Scientist: The binder covers a strand surface and a neighbouring helix on its target, a PAS domain-containing protein from Gammaproteobacteria.

The target sequence is MLFGRKSRAVESAAKDEDLAWRLDAIGQNVATIRFTPDGQILSANPLFLAAVGYSADELVGKHHRIFCDEDYQASAAYVRFWKELASGTPQRGVFKRLRRDGTPVWLEATYFPVKNAEGAVVEVQKIAA

The starting minibinder is SETLNRAKAFAQEFERILREADEAAAAGEEPPSILSPPARRHRDRIYREKLPQLRQLIREAEQ

Predicted structure:
């Protein structure tokens, strides 16, 4: 039955949406931001937005480089940072970043890759303090 | 699912951070941090509280 096939897809989507709401609730006290493997911003929670002084509308679709000064953006180290993340290597440390108004903020943070069932990196998450 | 993989990645990273904190404490050391020791301990307490909730979410999602 056609509804049976669509019903199973709808059921799976509803389960994933429920899990997403629960995961967001668990993580609301941790500053988080999500990226594609090449550094495009997917989403950020309110704590992270407050730390960097952006609204969500200003971030989604932009690249992580907007948080970095011009010299660092152009560096081989910055290219390597994203290459390593995309290949599955977490990046941890204290990072100098720029707020929306151009002032610096130092973030103690971990960037960690999220892999799909095939082992491919599909997302990078960041938690910061 | 995509959310399940995300939850697992969160849990793994919290476990790693907490393990590092426990190892430093056992060695009588403070891990390098820009947070004051009370602020760092508060952060770690949050992670320690959240980890069981993440694990429960993962268990339920895998059923």
């Amino acid at each position: 039955m056609l509804f049976g096939r669509k019903s199973r897809a709808v059921e799976s989507a509803a389960k994933d949406e429920d899990l997403a709401w629960r995961l967001d609730a668990i993580g609301q006290n941790v500053a988080t931001i999500r990226f594609t493997p090449d550094g495009q911003i997917l989403s950020a929670n309110p704590l992270f937005l407050a730390a960097v002084g952006y609204s969500a509308d200003e971030l989604v679709g932009k690249h992580h480089r907007i948080f970095c000064d011009e010299d660092y953006q152009a560096s081989a180290a910055y290219v390597r940072f994203w290459k390593e993340l995309a290949s599955g290597t977490p990046q941890r440390g204290v990072f100098k970043r720029l707020r929306r108004d151009g002032t610096p903020v130092w973030l103690e943070a971990t960037y960690f890759p999220v892999k799909n069932a095939e082992g491919a990196v599909v997302e990078v998450q960041k938690i910061a303090a | 699912s995509e959310t399940l993989n995300r939850a697992k990645a969160f849990a793994q990273e919290f476990e790693r951070i907490l393990r590092e904190a426990d190892e430093a404490a056992a060695a009588g050391e403070e891990p390098p941090s820009i947070l004051s020791p009370p602020a760092r301990r508060h952060r770690d307490r949050i992670y320690r509280e959240k980890l069981p909730q993440l694990r429960q979410l993962i268990r339920e999602a895998e059923q």

Colleague: Its two helices and their connecting loop lie across a hydrophobic patch edged with charges. These structures and all the binding effects, however plausible, are computed rather than measured.

Scientist: Is a mutant with glutamine in place of Glu2 and glycine in place of Pro52 a stronger or weaker binder than the start?

Colleague: Stronger, by prediction, so it becomes our reference, the design to build on. Glu2 grazes the target's Asp16, whereas Gln2 lies near its Lys115 and Val122. Removing a negative charge may help, but the mutations aren't separated, even though position 52 makes no lasting contact.

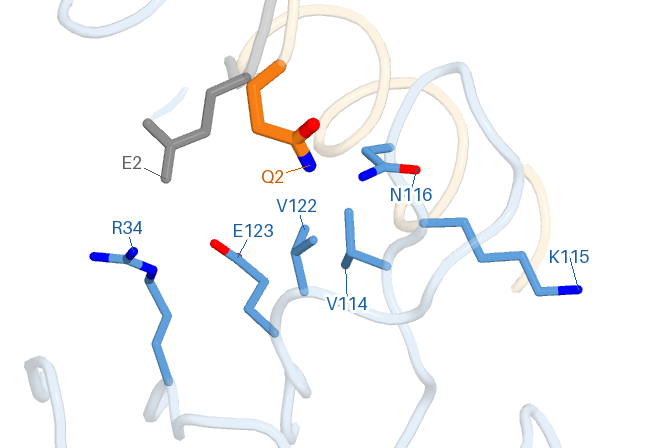
Glutamine (orange) in place of Glu2 (gray), with target residues including Lys115, Val122 and Glu123 (blue). Only one of the repeated predictions is pictured each time, with dashes for its possible hydrogen bonds; the text counts only contacts that most of the models share.

Scientist: Does serine in place of Ala21 retain, exceed or fall short of the reference's binding?

Colleague: It retains the predicted binding. Neither side chain engages the target, and the reference stands.

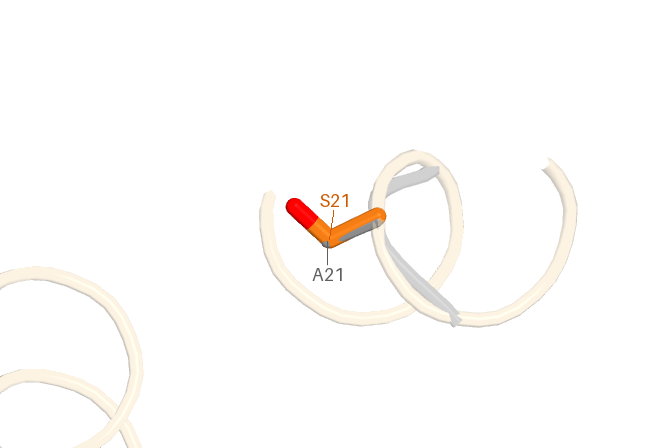
Serine in place of Ala21, with no target residue nearby.

Scientist: Does binding survive glycine in place of Arg16 and arginine in place of Tyr47 intact?

Colleague: No, it is predicted to weaken greatly. Arg47 gives up tyrosine's packing against the target's Val30, and Gly16 loses touch with its Arg92. Glycine removes a like-charge pairing but may loosen the helix, so either mutation could be responsible.

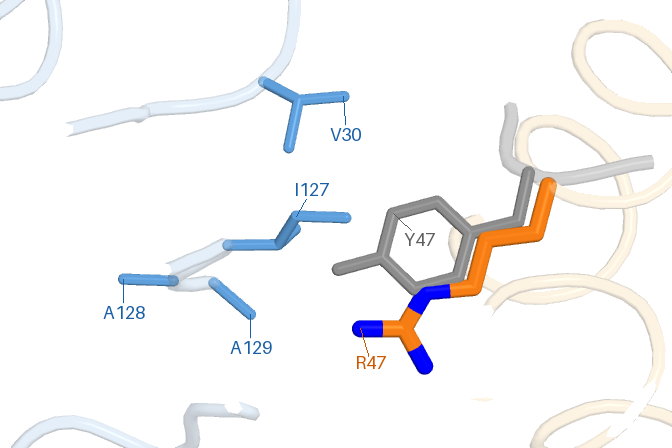
Arginine in place of Tyr47, with target Val30, Ile127 and Ala129.

Scientist: Is the binder stronger or weaker with proline in place of Ile17?

Colleague: Far weaker, in the model. Ile17 only brushes the target's Thr110 and Ile127, so the likelier cost is proline distorting the first helix. The binder's Glu13 also loses its hydrogen bond to that threonine.

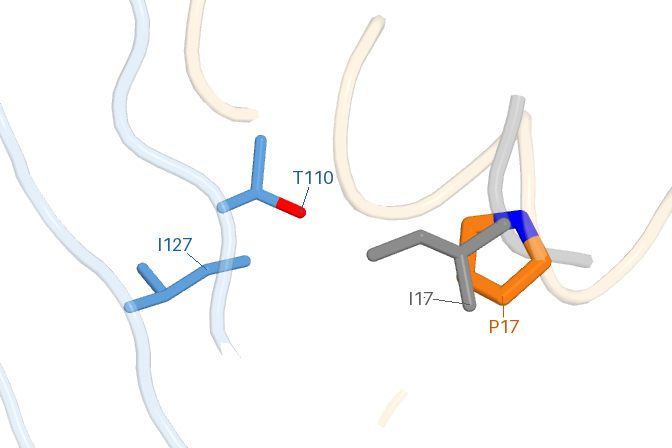
Proline in place of Ile17, with target Thr110 and Ile127.

Scientist: Does histidine in place of Lys50 match, exceed or fall short of the reference?

Colleague: It exceeds it in predicted binding and is carried forward. Both residues pack against the target's Ile26 and hydrogen-bond to its Asn29, but histidine trades a bond to the Ile26 backbone for one to target Arg22. A shorter, mostly neutral side chain may sit better near that arginine.

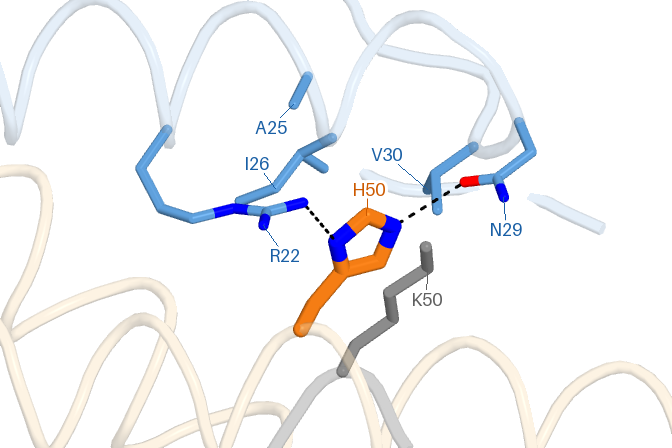
Histidine in place of Lys50, with target Arg22, Ile26 and Asn29.

Scientist: Does binding survive lysine in place of Glu29?

Colleague: Yes, intact, as modelled. This loop position stays clear of the target with either charge, and the reference is unchanged.

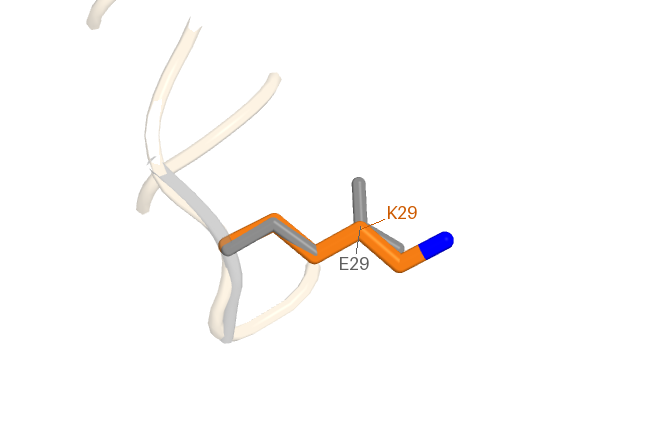
Lysine in place of Glu29, with no target residue nearby.

Scientist: Is a mutant with glutamate in place of Gln2 and alanine in place of Ser33 stronger or weaker?

Colleague: Weaker, by prediction. Gln2's hydrogen bond to the backbone of target Lys115 gives way to a like-charge approach to target Glu123. Alanine also lacks the hydroxyl that bonds to the target's Glu108. Either loss could matter.

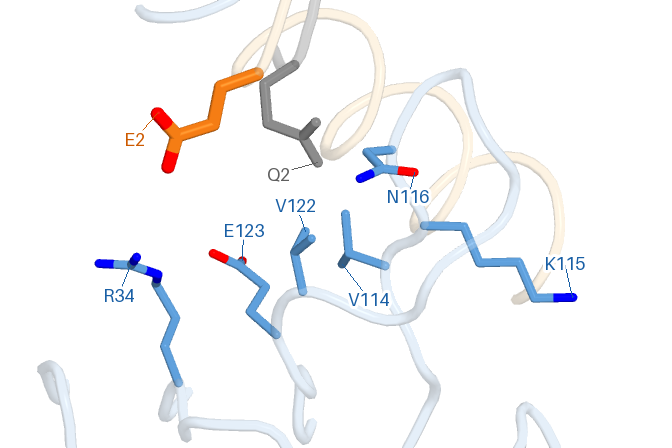
Glutamate in place of Gln2, with target Lys115, Val122 and Glu123.

Scientist: How does leucine in place of Phe14 measure up to the reference?

Colleague: Its computed binding falls short. The ring rests on the target's Ile26 and Ile127, while leucine scarcely reaches Ile127. With the neighbouring binder residues unchanged, it probably fills this space less well.

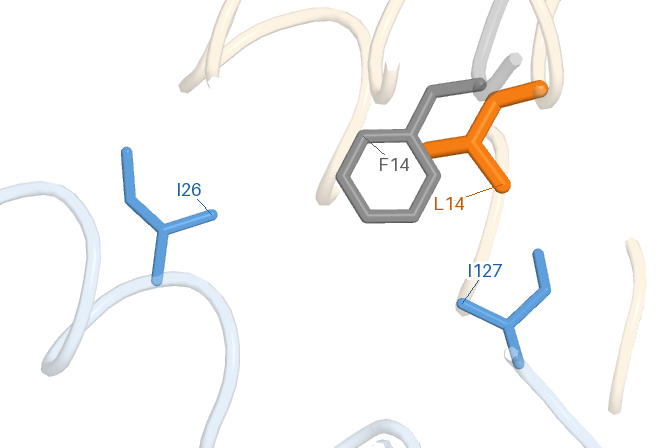
Leucine in place of Phe14, with target Ile26 and Ile127.

Scientist: Does binding stay intact with leucine in place of Ala9?

Colleague: No, it is expected to weaken. Leucine keeps alanine's contact with target Phe112 and adds Val114, but the binder's Glu13 comes off Phe112 and its Phe14 off target Ile127. The added bulk may displace these neighbours.

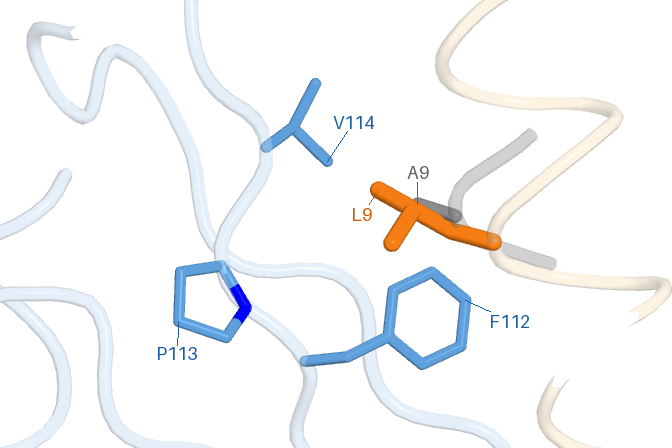
Leucine in place of Ala9, with target Phe112, Pro113 and Val114.

Scientist: Take tyrosine in place of Phe10 with alanine in place of Leu57. Stronger or weaker?

Colleague: Neither, it is predicted to be about on par, and the reference stays. Tyrosine preserves the ring's packing and adds a hydrogen bond to target Gln125, while alanine largely withdraws from the target's Asp18, Leu19 and Arg22. A gain and a loss may cancel, or both may be small.

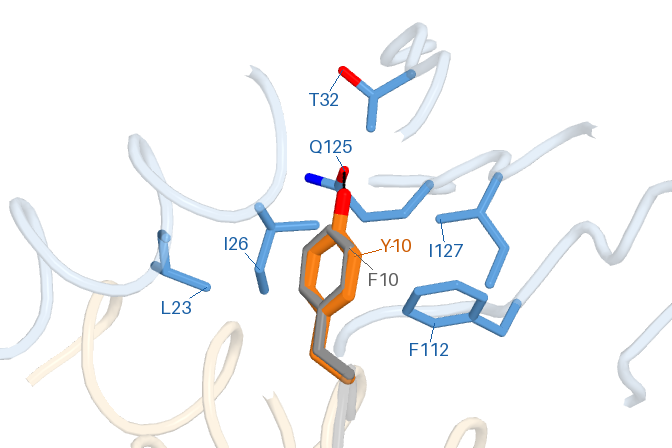
Tyrosine in place of Phe10, with target Phe112, Gln125 and Ile127.

Scientist: With leucine in place of Phe10 and histidine in place of Phe14, does the mutant match, exceed or trail the reference?

Colleague: It roughly matches the predicted binding, without being adopted. Phe10 spans the target's Leu23, Ile26, Phe112, Gln125 and Ile127, but Leu10 keeps only Phe112, and His14 merely skims target Val30 and Ile127. The contacts don't explain why so much lost packing is tolerated.

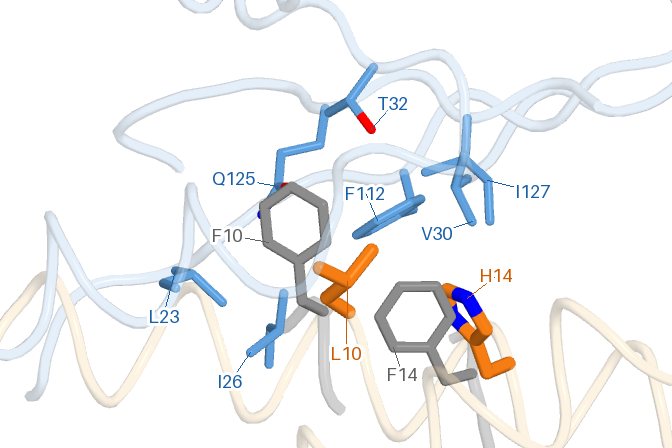
Leucine in place of Phe10 and histidine in place of Phe14, with target Val30, Phe112 and Ile127.

Scientist: Does binding survive threonine in place of Ser36?

Colleague: Yes, intact, by prediction. Neither loop residue settles against the target, and the reference stays.

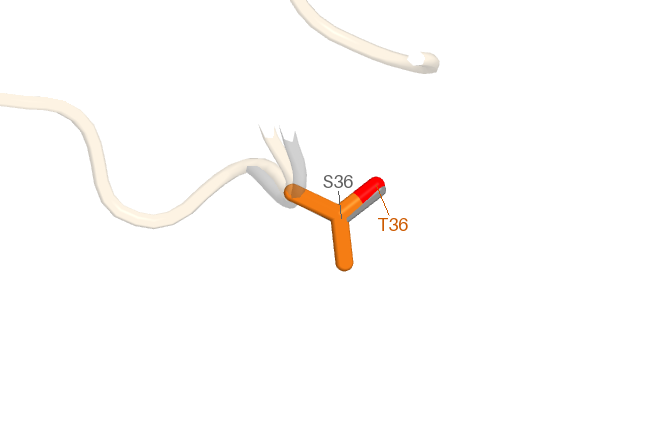
Threonine in place of Ser36, with no target residue nearby.

Scientist: Consider methionine in place of Gln2, lysine in place of Arg6, glutamate in place of Phe10 and valine in place of Ser33. Stronger or weaker?

Colleague: Far weaker, as computed. Glu10 hydrogen-bonds to target Gln125 but brings charge into the ring's largely hydrophobic site. Met2 and Val33 offer packing where there were hydrogen bonds to target Lys115 and Glu108, and the backbone of binder Ile34 also loses its bond to Glu108. Lys6 keeps the salt bridge to target Glu123 but leaves Leu23. No single culprit is isolated.

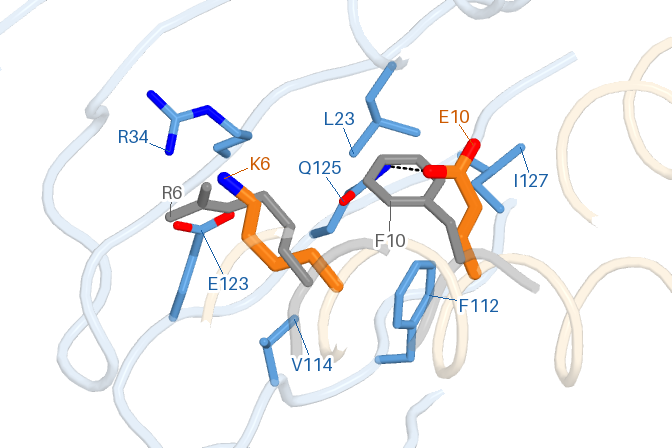
Glutamate in place of Phe10 and lysine in place of Arg6, with target Phe112, Glu123 and Gln125.

Scientist: Consider serine in place of Ala21, threonine in place of Ser36, asparagine in place of Arg43 and alanine in place of His50. Does that match, exceed or trail the reference?

Colleague: It exceeds it in predicted binding and becomes the reference. Positions 21 and 36, each neutral alone, remain off the target. Asn43 gives up a salt bridge to target Glu108, and Ala50 loses the hydrogen bonds to target Arg22 and Asn29. The binder's Arg6 gains packing against the target's Arg34, Glu123 and Gln125, but the contacts don't clearly account for the improvement.

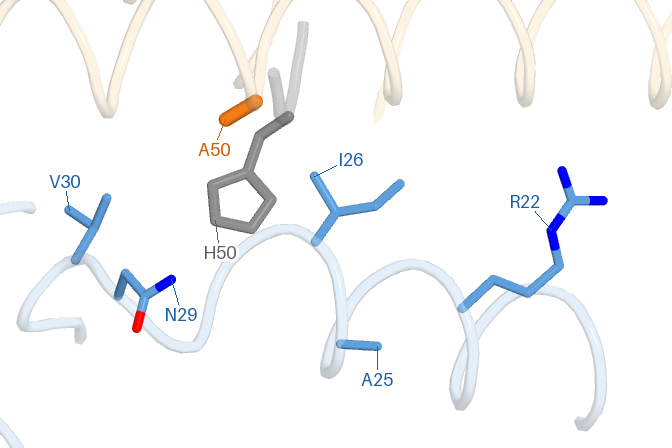
Alanine in place of His50, with target Arg22, Ile26 and Asn29.

Scientist: Does binding survive glutamate in place of Arg16 and proline in place of Leu54 intact?

Colleague: No, predicted binding drops sharply. Glu16 turns a like-charge pairing with target Arg92 into a salt bridge, but Pro54 loses leucine's contact with target Ile26. Proline cannot donate a backbone hydrogen bond, and damage to the second helix plausibly outweighs the better charge match.

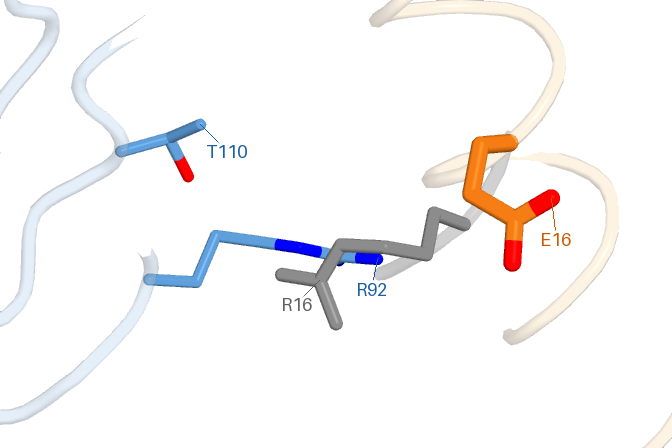
Glutamate in place of Arg16, with target Arg92 and Thr110.

Scientist: Is a mutant with methionine in place of Phe10 and lysine in place of Ala50 stronger or weaker?

Colleague: Far weaker, in the model. Methionine keeps target Phe112 but loses Thr32, Gln125 and Ile127. Lys50 makes hydrogen bonds to target Ile26 and Asn29 that alanine lacks, yet lysine also does worse than histidine here. Since leucine at position 10 is tolerated in another mutant, losing the ring may not be the whole cause.

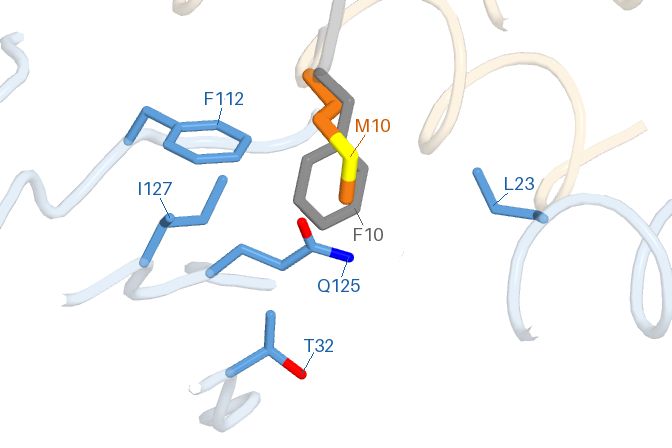
Methionine in place of Phe10, with target Thr32, Phe112, Gln125 and Ile127.

Scientist: Which design is best overall?

Colleague: The one carrying Gln2, Ser21, Thr36, Asn43, Ala50 and Gly52. It is predicted to bind far better than the start, with a confidently modelled interface.

Its sequence is SQTLNRAKAFAQEFERILRESDEAAAAGEEPPSILTPPARRHNDRIYREALGQLRQLIREAEQ

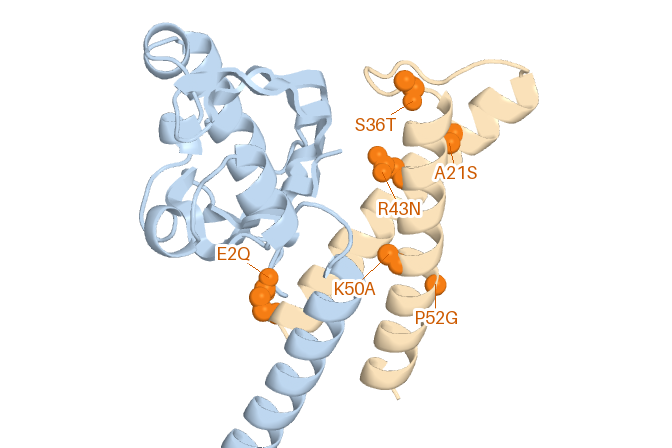
The final complex, with the target pale blue, the binder pale orange and side chains that differ from the start as orange spheres.

Scientist: What does this target want from a binder?

Colleague: On the first helix, the predictions favor Phe10 and Phe14 over the target's Phe112 and Ile127 patch, though some paired replacements are tolerated. They favor a small Ala9 and probably a neutral, polar position 2. Around that core, binder Arg6 and Glu13 pair with target Glu123 and Arg92, while Ser33 and the Ile34 backbone hydrogen-bond to target Glu108.

On the second helix, the favored design lays hydrophobic Tyr47, Leu54 and Leu57 over the target's Val30, Ile26 and Leu19, and designs with histidine or alanine at position 50 fare better than those with lysine. The predictions argue against proline in either helix, extra bulk at position 9, leucine alone at 14 and probably charge at 10 or 47, where the evidence comes only from combined mutations.